The target is beta-hydroxyacyl-ACP dehydratase from an unclassified Elusimicrobiota bacterium, possibly a single domain of it.

Target sequence: MNTLKHDAAAGLKDFASPRKGEIEAVFLFPSELAVFSGHFPGRPIVPGILELEMVRAVMERFTGAALRLVSVEKAKFLREVKPGDRILLSLSFTSSGGRFSVKGKSSVGEEKAAQIELTLESEKVNIP

Starting binder sequence: MPRIERKRIELNGEEVEVIIIFFDDGDIYIFITFDDGDYLFIHVRKGDDDIELSIKPSSDAEKFDENFDKLFDLILEVLER

This is the structural model for those sequences.
Amino acid sequence: MNTLKHDAAAGLKDFASPRKGEIEAVFLFPSELAVFSGHFPGRPIVPGILELEMVRAVMERFTGAALRLVSVEKAKFLREVKPGDRILLSLSFTSSGGRFSVKGKSSVGEEKAAQIELTLESEKVNIP
Amino acid sequence: MPRIERKRIELNGEEVEVIIIFFDDGDIYIFITFDDGDYLFIHVRKGDDDIELSIKPSSDAEKFDENFDKLFDLILEVLER
Repeated sequence: MNTLKHDAAAGLKDFASPRKGEIEAVFLFPSELAVFSGHFPGRPIVPGILELEMVRAVMERFTGAALRLVSVEKAKFLREVKPGDRILLSLSFTSSGGRFSVKGKSSVGEEKAAQIELTLESEKVNIP
Repeated sequence: MPRIERKRIELNGEEVEVIIIFFDDGDIYIFITFDDGDYLFIHVRKGDDDIELSIKPSSDAEKFDENFDKLFDLILEVLER
């Protein structure tokens, strides 16, 4: 199991879909996670990998399907997210044929942390 | 003049060719070629207050998803240069 994928899913505290194609989610991470080890302090891209997995985690929970990463069209990382921060993730998405085009914005308080645009795809399940 | 680095690294048991191009304006391009002819194209731009990233595979192949953690390690290593 991918440890970062597991950690992102465990950090998801709540989510809701206020409108079709929109999701609001709240994340909180403990300081024990390896991504916060301090090997790369002040490096926005280390929190960025976690934020990419956060988007996947919300979409998997919302759809009930396993989703693979297809591409990152754009990811802009503006500031580091720290352990204990309450992270708001706002997503909008469109879907066709098991593929999801997702746009996400994360923030801590009123400060923007990341802007993400990525494509996810449901894994085809072959039942023996 | 752009600086070009070429090396081979191992991703999940497969040896791949990596070409890294550092441009004078701070843009970095990473081109990863797999033995089966698939490739990943990574663009990184390091600004004063932000980092921008894109990752685009050559096809619908699972190369990005399968190698996500190691690809991110490579990106971080490249940014230290």

Every structure, contact and effect on binding described here comes from a structure prediction model's scoring of the interface, not from an experiment, so whether any of these designs really binds is unknown.

The first mutant carries one mutation, glutamate 62 to threonine, on the side of the binder's helix. By the score it is level with the starting design, which therefore stays the running best. In the starting model Glu62 only grazes the target's Arg68; Thr62 forms a hydrogen bond to that same arginine. A small polar side chain can evidently satisfy Arg68 here as well as an acidic one, perhaps because the original contact is so slight.

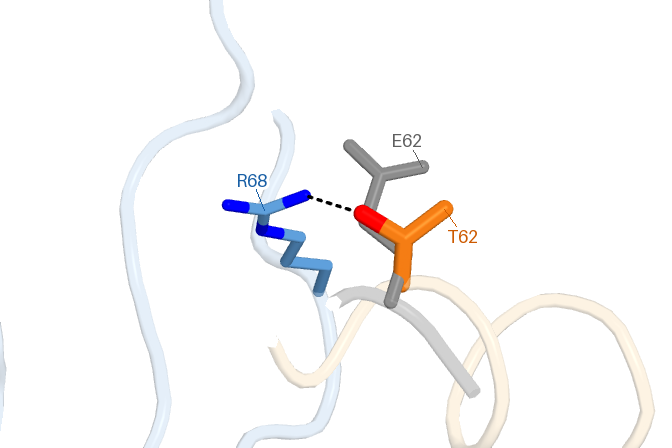
Close-up of glutamate 62 to threonine, with the old side chain in gray, the new one in orange and the target's Arg68 in blue. In every panel, a dashed line is a polar contact in that particular model; some don't hold up in repeat predictions, and the text doesn't count them.

The next mutant combines isoleucine 55 to valine, in the binder's fifth strand, with aspartate 60 to asparagine, in the loop before the helix. It is predicted to bind about equally well, and the running best is unchanged. Val55 keeps both the backbone pairing with the target's Val72 and the packing against it, as expected for a slightly smaller greasy side chain. Asn60 trades a faint touch on the target's Arg68 for a hydrogen bond to its Arg99. Elsewhere, the binder's Glu52 loses its salt bridge with the target's Lys76.

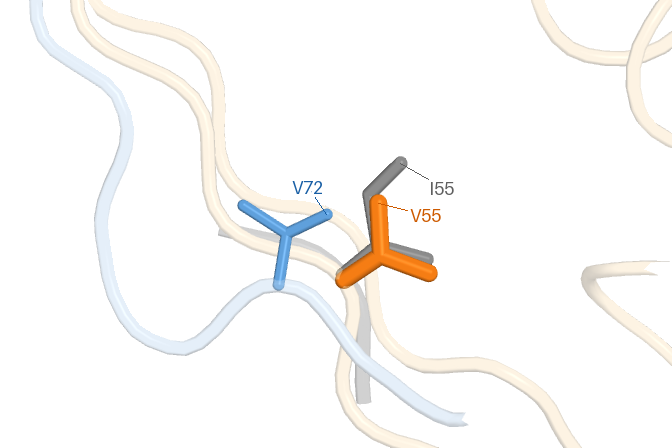
Close-up of isoleucine 55 to valine beside the target's Val72.

Now consider phenylalanine 64 to leucine, on the helix face that looks at the target. This mutant is predicted to stabilize the complex, and it becomes the running best. Phe64 spreads over the target's Leu69, Val70, Ser71 and Val72, whereas Leu64 rests on Leu69 and Ser71 alone. Fewer contacts accompany a better score, so the count of neighbors doesn't explain the gain; a smaller nonpolar side chain may simply fit this patch more comfortably. Nearby, the binder's Leu53 also comes to rest on the target's Ala75, while Glu52 exchanges its salt bridge with Lys76 for packing on Lys74.

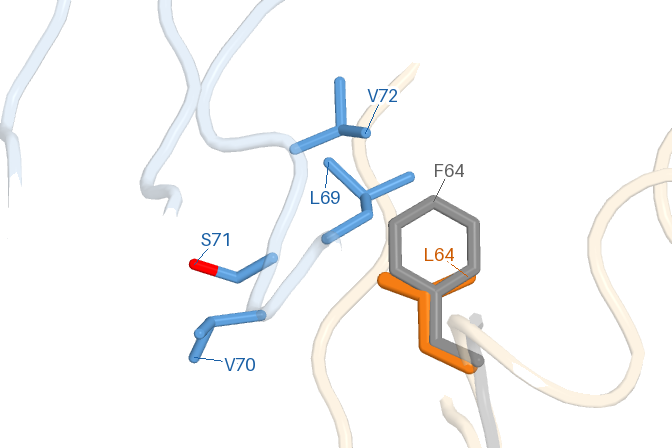
Close-up of phenylalanine 64 to leucine with the target's Leu69, Val70, Ser71 and Val72.

Two helix positions change in the next mutant: glutamate 62 to asparagine, and leucine 79 to valine. The pair is neutral by the score, so the running best stays. In the running best, Glu62 now makes a salt bridge with the target's Arg68; Asn62 replaces it with a hydrogen bond. Val79, being shorter, only brushes the target's Ile45, where Leu79 packs firmly. Neither loss registers as a penalty, which suggests that both contacts lie where the interface is forgiving.

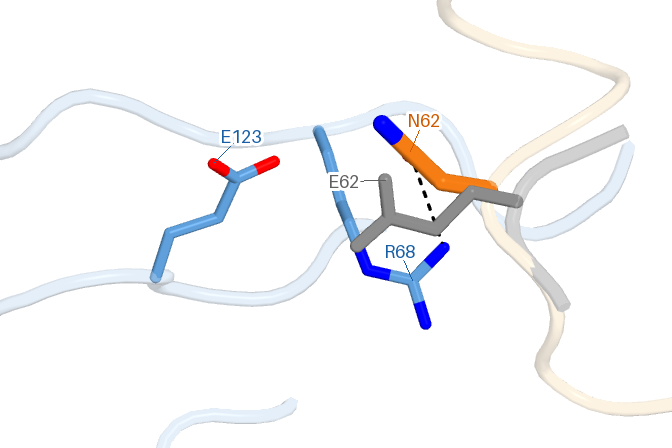
Close-up of glutamate 62 to asparagine with the target's Arg68 and Glu123.

Near the end of the helix, glutamate 80 to tyrosine leaves the predicted binding essentially unchanged, and the running best is kept. Glu80 pairs by charge with the target's Arg43. Tyr80 gives up that salt bridge but lays its ring against Arg43 and Ile45. An aromatic ring can pack on both an arginine and a greasy neighbor, so one kind of contact plausibly compensates for the other.

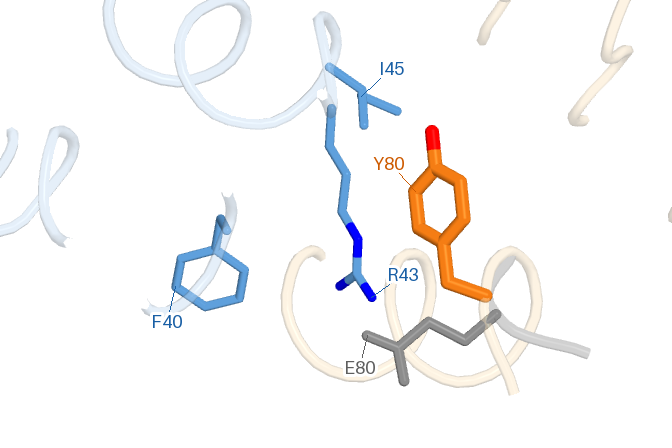
Close-up of glutamate 80 to tyrosine with the target's Phe40, Arg43 and Ile45.

The same end of the helix takes a double mutation: isoleucine 75 to alanine and leucine 79 to isoleucine. This mutant is inferior by the score and is set aside. Ile75 has only a light touch on the target's Ile45, and Leu79 packs on it; Ala75 and Ile79 have no lasting contact with the target. The loss of greasy contact at Ile45 is a reasonable suspect, but the model also shifts elsewhere, with Asp60 losing a salt bridge to the target's Arg99, and the two mutations can't be separated.

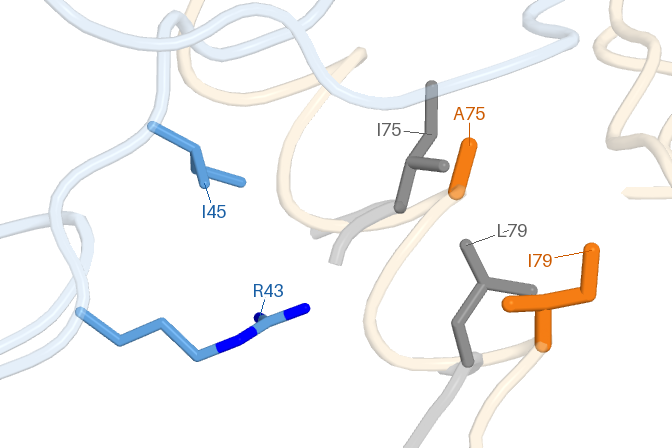
Close-up of isoleucine 75 to alanine and leucine 79 to isoleucine with the target's Arg43 and Ile45.

Midway along the helix, phenylalanine 68 to leucine is paired with leucine 71 to isoleucine. Together they are predicted to bind better than the running best, and the double mutant takes its place. Phe68 packs on the target's Ile49, Leu52 and Leu69; Leu68 keeps Ile49 and Leu69 but releases Leu52. Residue 71 has no steady contact with the target in either form. Again a smaller nonpolar side chain does well despite touching less, though the credit can't be divided between the two mutations.

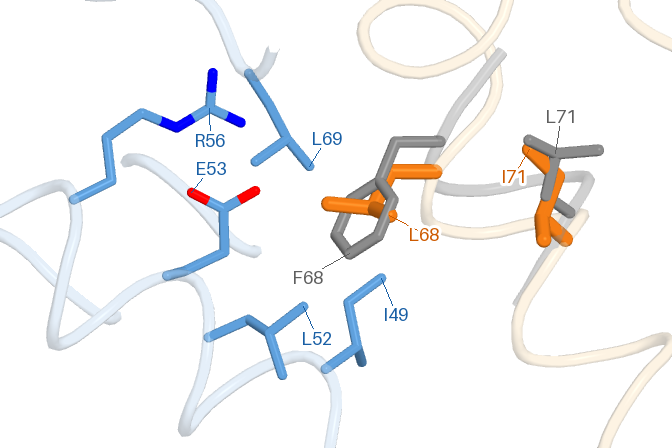
Close-up of phenylalanine 68 to leucine and leucine 71 to isoleucine with the target's Ile49, Leu52, Glu53, Arg56 and Leu69.

Tyrosine 29 to phenylalanine, in the binder's third strand, makes no real difference to the predicted binding, and the running best stands. Neither side chain has a steady contact with the target, so removing the tyrosine's hydroxyl costs nothing at the interface itself.

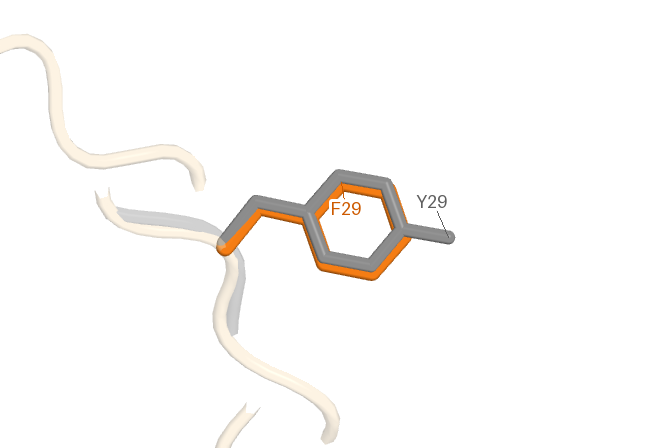
Close-up of tyrosine 29 to phenylalanine, where no target residue is close enough to be drawn.

The next mutant joins aspartate 49 to asparagine, in a loop, with isoleucine 51 to valine, in the fifth strand. Its score matches the running best, which is retained. Both Asp49 and Asn49 merely skim the target's Phe77 and Leu78. Residue 51 holds its backbone hydrogen bond to Phe77 in either form, and that bond does not depend on which of these two greasy side chains is present.

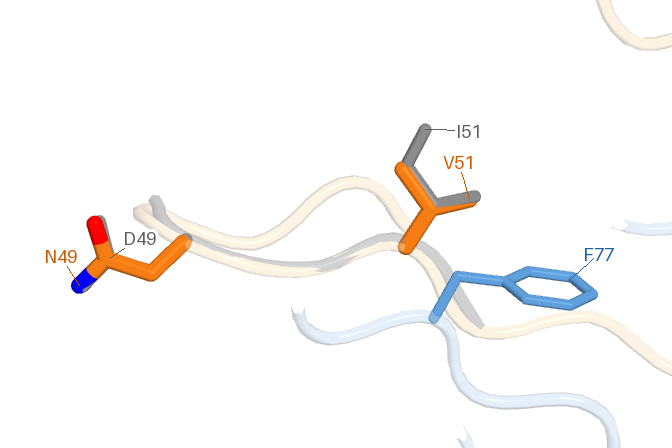
Close-up of isoleucine 51 to valine and aspartate 49 to asparagine with the target's Phe77.

Isoleucine 51 to valine is then tried alone. It, too, is neither superior nor inferior by the score, and it is not carried forward. The backbone bond to the target's Phe77 persists, and no other contact changes. Removing one carbon from a side chain that has no steady packing of its own on the target appears harmless.

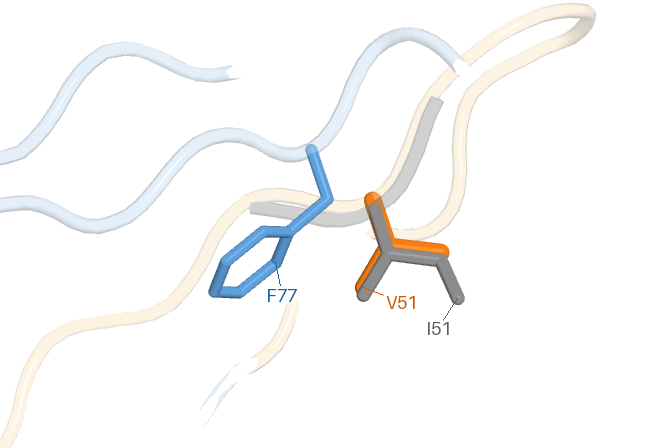
Close-up of isoleucine 51 to valine on its own with the target's Phe77.

A more polar pair follows: serine 54 to aspartate in the fifth strand, and phenylalanine 72 to histidine in the helix. This mutant is predicted to destabilize the complex severely, and the running best remains. Ser54 lightly touches the target's Val72 and Glu73, while Asp54 presses against Glu73, placing two acidic groups together. Phe72 packs on Ile49 and Leu52; His72 keeps Ile49, loses Leu52 and picks up Pro47. Like charges at one site and a more polar ring at the other could each hurt, and this mutant can't say which matters more.

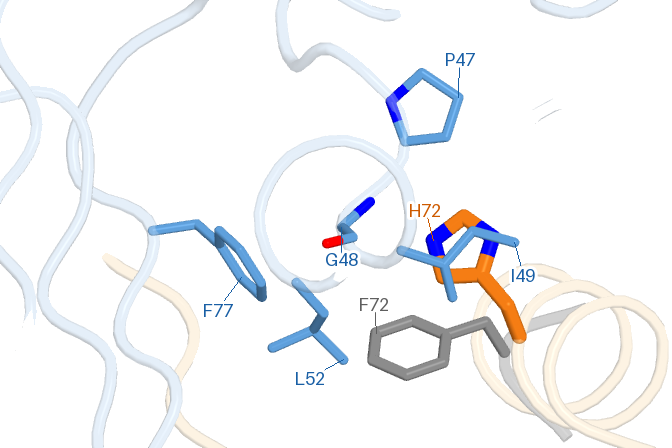
Close-up of phenylalanine 72 to histidine with the target's Pro47, Gly48, Ile49, Leu52 and Phe77.

Position 51 returns with isoleucine 51 to tryptophan, and the outcome is a tie by the score, so the running best is not replaced. The backbone bond to the target's Phe77 survives, and the large aromatic side chain now packs on Phe77 as well. Meanwhile the binder's Glu52 stops packing on the target's Lys74. The added contact may be offset by that loss; at any rate, extra bulk here brings no predicted benefit.

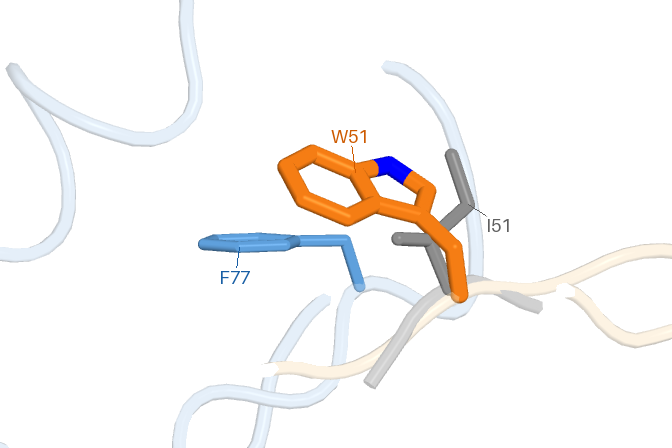
Close-up of isoleucine 51 to tryptophan with the target's Phe77.

Leucine 53 to lysine, in the middle of the fifth strand, is predicted to bind far worse, and it is rejected. Leu53 does two jobs: its backbone pairs with the target's Ala75, and its side chain packs on that residue. Lys53 keeps the first and loses the second. The neighboring backbone bond between the binder's Ile51 and the target's Phe77 also disappears. A charged side chain seems a poor replacement for a nonpolar one at this spot.

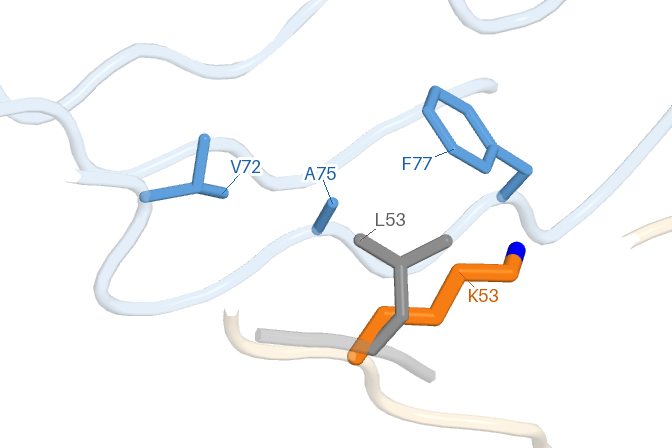
Close-up of leucine 53 to lysine with the target's Val72, Ala75 and Phe77.

Leucine 40 to isoleucine, in the fourth strand, has no appreciable effect on the score, leaving the running best in place. Neither side chain meets the target steadily. The binder's Lys56 gains some packing on the target's Glu73, but that brings no measurable advantage in the prediction.

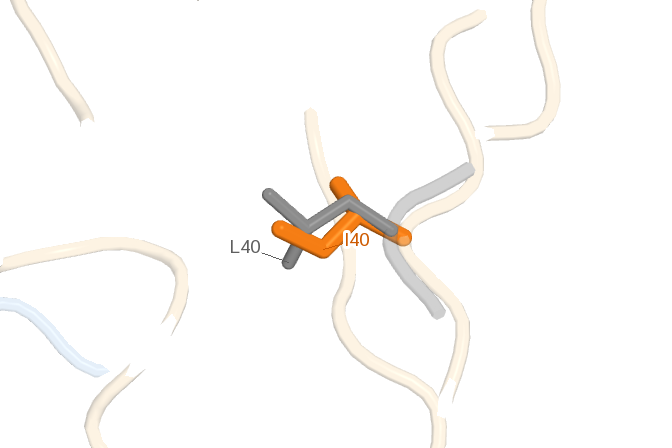
Close-up of leucine 40 to isoleucine, where no target residue is close enough to be drawn.

Position 53 is tested again, this time as leucine 53 to glutamate. The mutant is inferior by the score, though less drastically than the lysine version, and the running best holds. Once more the backbone bond to the target's Ala75 remains while the side chain's packing on it is lost. Since either sign of charge does harm, the likelier problem is the loss of a nonpolar side chain, not a clash with one particular charge.

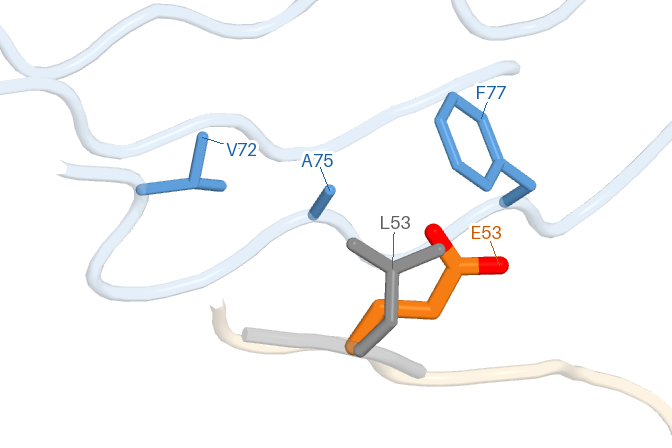
Close-up of leucine 53 to glutamate with the target's Val72, Ala75 and Phe77.

The next mutant changes proline 57 to glutamine, at the end of the fifth strand, and phenylalanine 72 to isoleucine, in the helix. It is predicted to bind worse, and it is dropped. Pro57 packs on the target's Ser71; Gln57 instead makes a side-chain hydrogen bond to the backbone of Val70. Ile72 still packs on Ile49 but swaps Leu52 for Leu4. Both sites lose a contact and gain another, so the contacts alone don't settle which mutation is responsible.

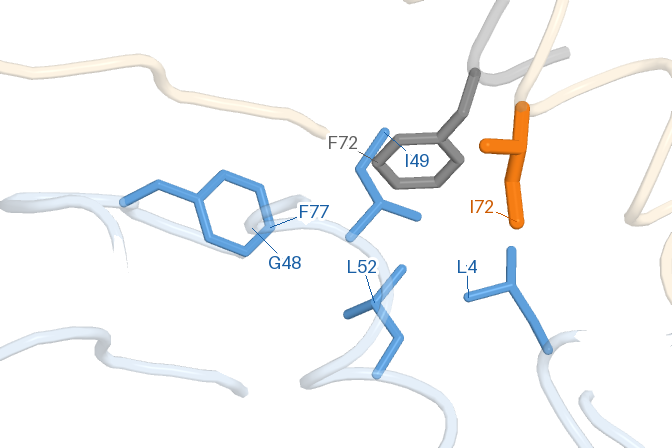
Close-up of phenylalanine 72 to isoleucine with the target's Leu4, Gly48, Ile49, Leu52 and Phe77.

Glutamate 62 to threonine now reappears on the improved background, and once again the predicted binding barely moves, so the running best is kept. Here Glu62 has no steady partner on the target, and Thr62 just touches Arg68. With so little contact at stake before or after, a neutral result is unsurprising.

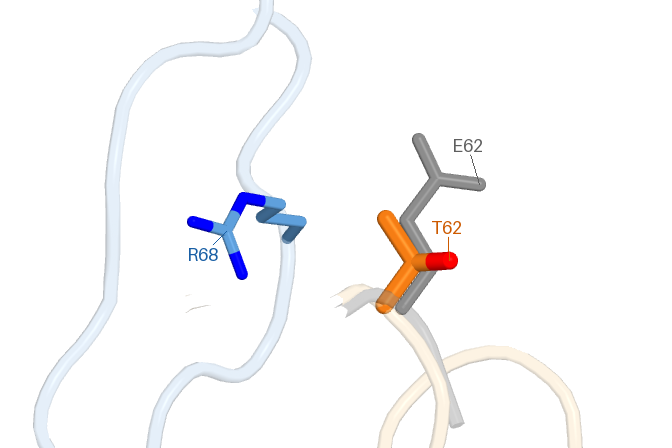
Close-up of glutamate 62 to threonine on the later background with the target's Arg68.

Two aspartates are lengthened in the next mutant: aspartate 60 to glutamate in the loop, and aspartate 69 to glutamate in the helix. The score is effectively unchanged, and so is the running best. Glu60 retains the salt bridges with the target's Arg68 and Arg99, along with the unfavorable closeness to Glu121, and its backbone adds a hydrogen bond to Arg68. Glu69 packs on Leu4 and Ile49, which Asp69 only grazes. Keeping the charge while adding length preserves the main pairings without improving the prediction.

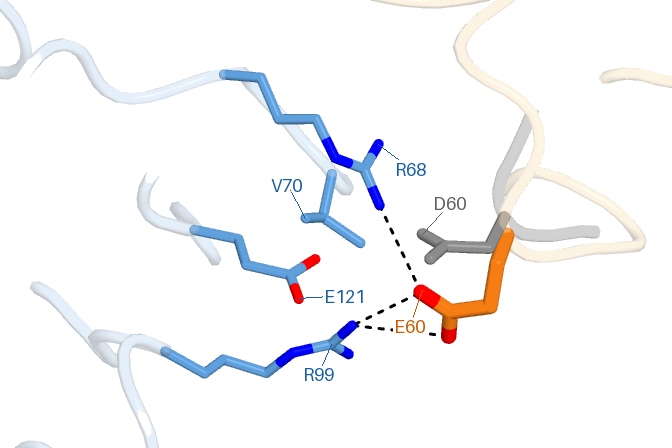
Close-up of aspartate 60 to glutamate with the target's Arg68, Val70, Arg99 and Glu121.

Isoleucine 51 to valine comes back alongside aspartate 60 to glycine. This mutant is on a par with the running best, which is not displaced. Val51 keeps the backbone bond to the target's Phe77. Gly60 has no side chain to pair with Arg68 or Arg99, but it also removes the acidic group that sits near Glu121. Those two effects may roughly cancel.

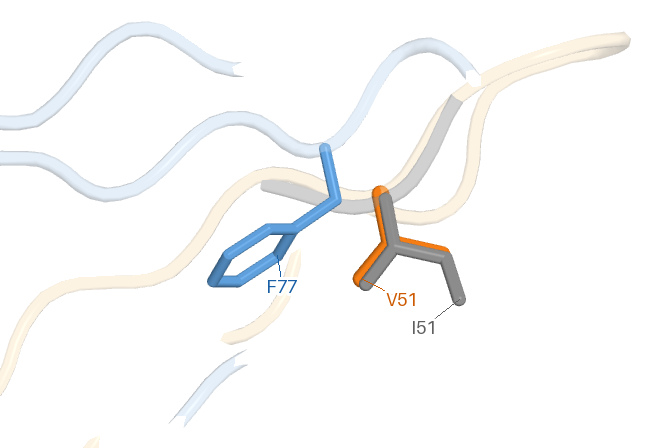
Close-up of isoleucine 51 to valine, from the mutant that also changes residue 60, with the target's Phe77.

The overall best is therefore the mutant that carries leucine 64, leucine 68 and isoleucine 71, and it is predicted to bind better than the starting design.

Final binder sequence: MPRIERKRIELNGEEVEVIIIFFDDGDIYIFITFDDGDYLFIHVRKGDDDIELSIKPSSDAEKLDENLDKIFDLILEVLER

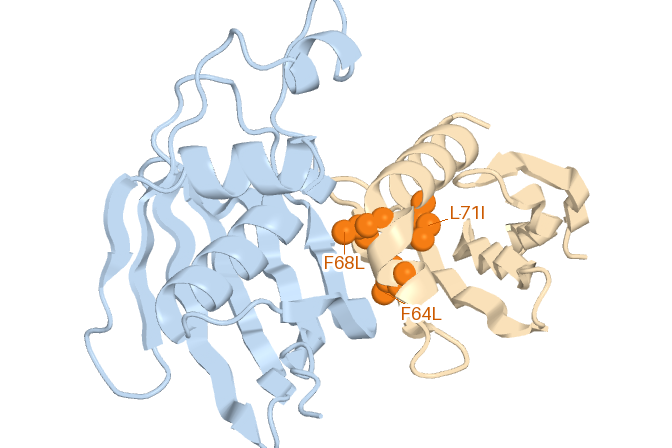
The whole final complex, with the target in pale blue, the binder in pale orange and the side chains that differ from the start as orange spheres.

What does this target want from a binder? The predictions favor a strand that pairs, backbone to backbone, with the target's Val72, Ala75 and Phe77 through binder residues 55, 53 and 51. Within it, position 53 needs a nonpolar side chain such as leucine; lysine and glutamate both cost predicted binding. Position 55 accepts isoleucine or, in a double mutant, valine, and position 51 tolerates isoleucine, valine or tryptophan.

Beside the strand, the helix should offer medium-sized greasy side chains to the target's Leu69, Ser71 and Ile49. Leucine is favored over phenylalanine at 64, and probably at 68, although that change came together with isoleucine 71. Phenylalanine is the safest choice at 72, since histidine and isoleucine both appear in worse mutants, each with a second mutation that may share the blame.

Charge belongs at the edges. In the final model, Asp50 pairs with the target's Lys76, Asp65 with Arg56, and Lys56 with Glu73, though none of these three was tested by mutation. Not every charge pair earns its keep: positions 60, 62 and 80 accept quite different side chains with little predicted change. What to avoid is a charged side chain at position 53 and, more tentatively, an acidic one at 54 beside Glu73, or trimming positions 75 and 79 together near Ile45.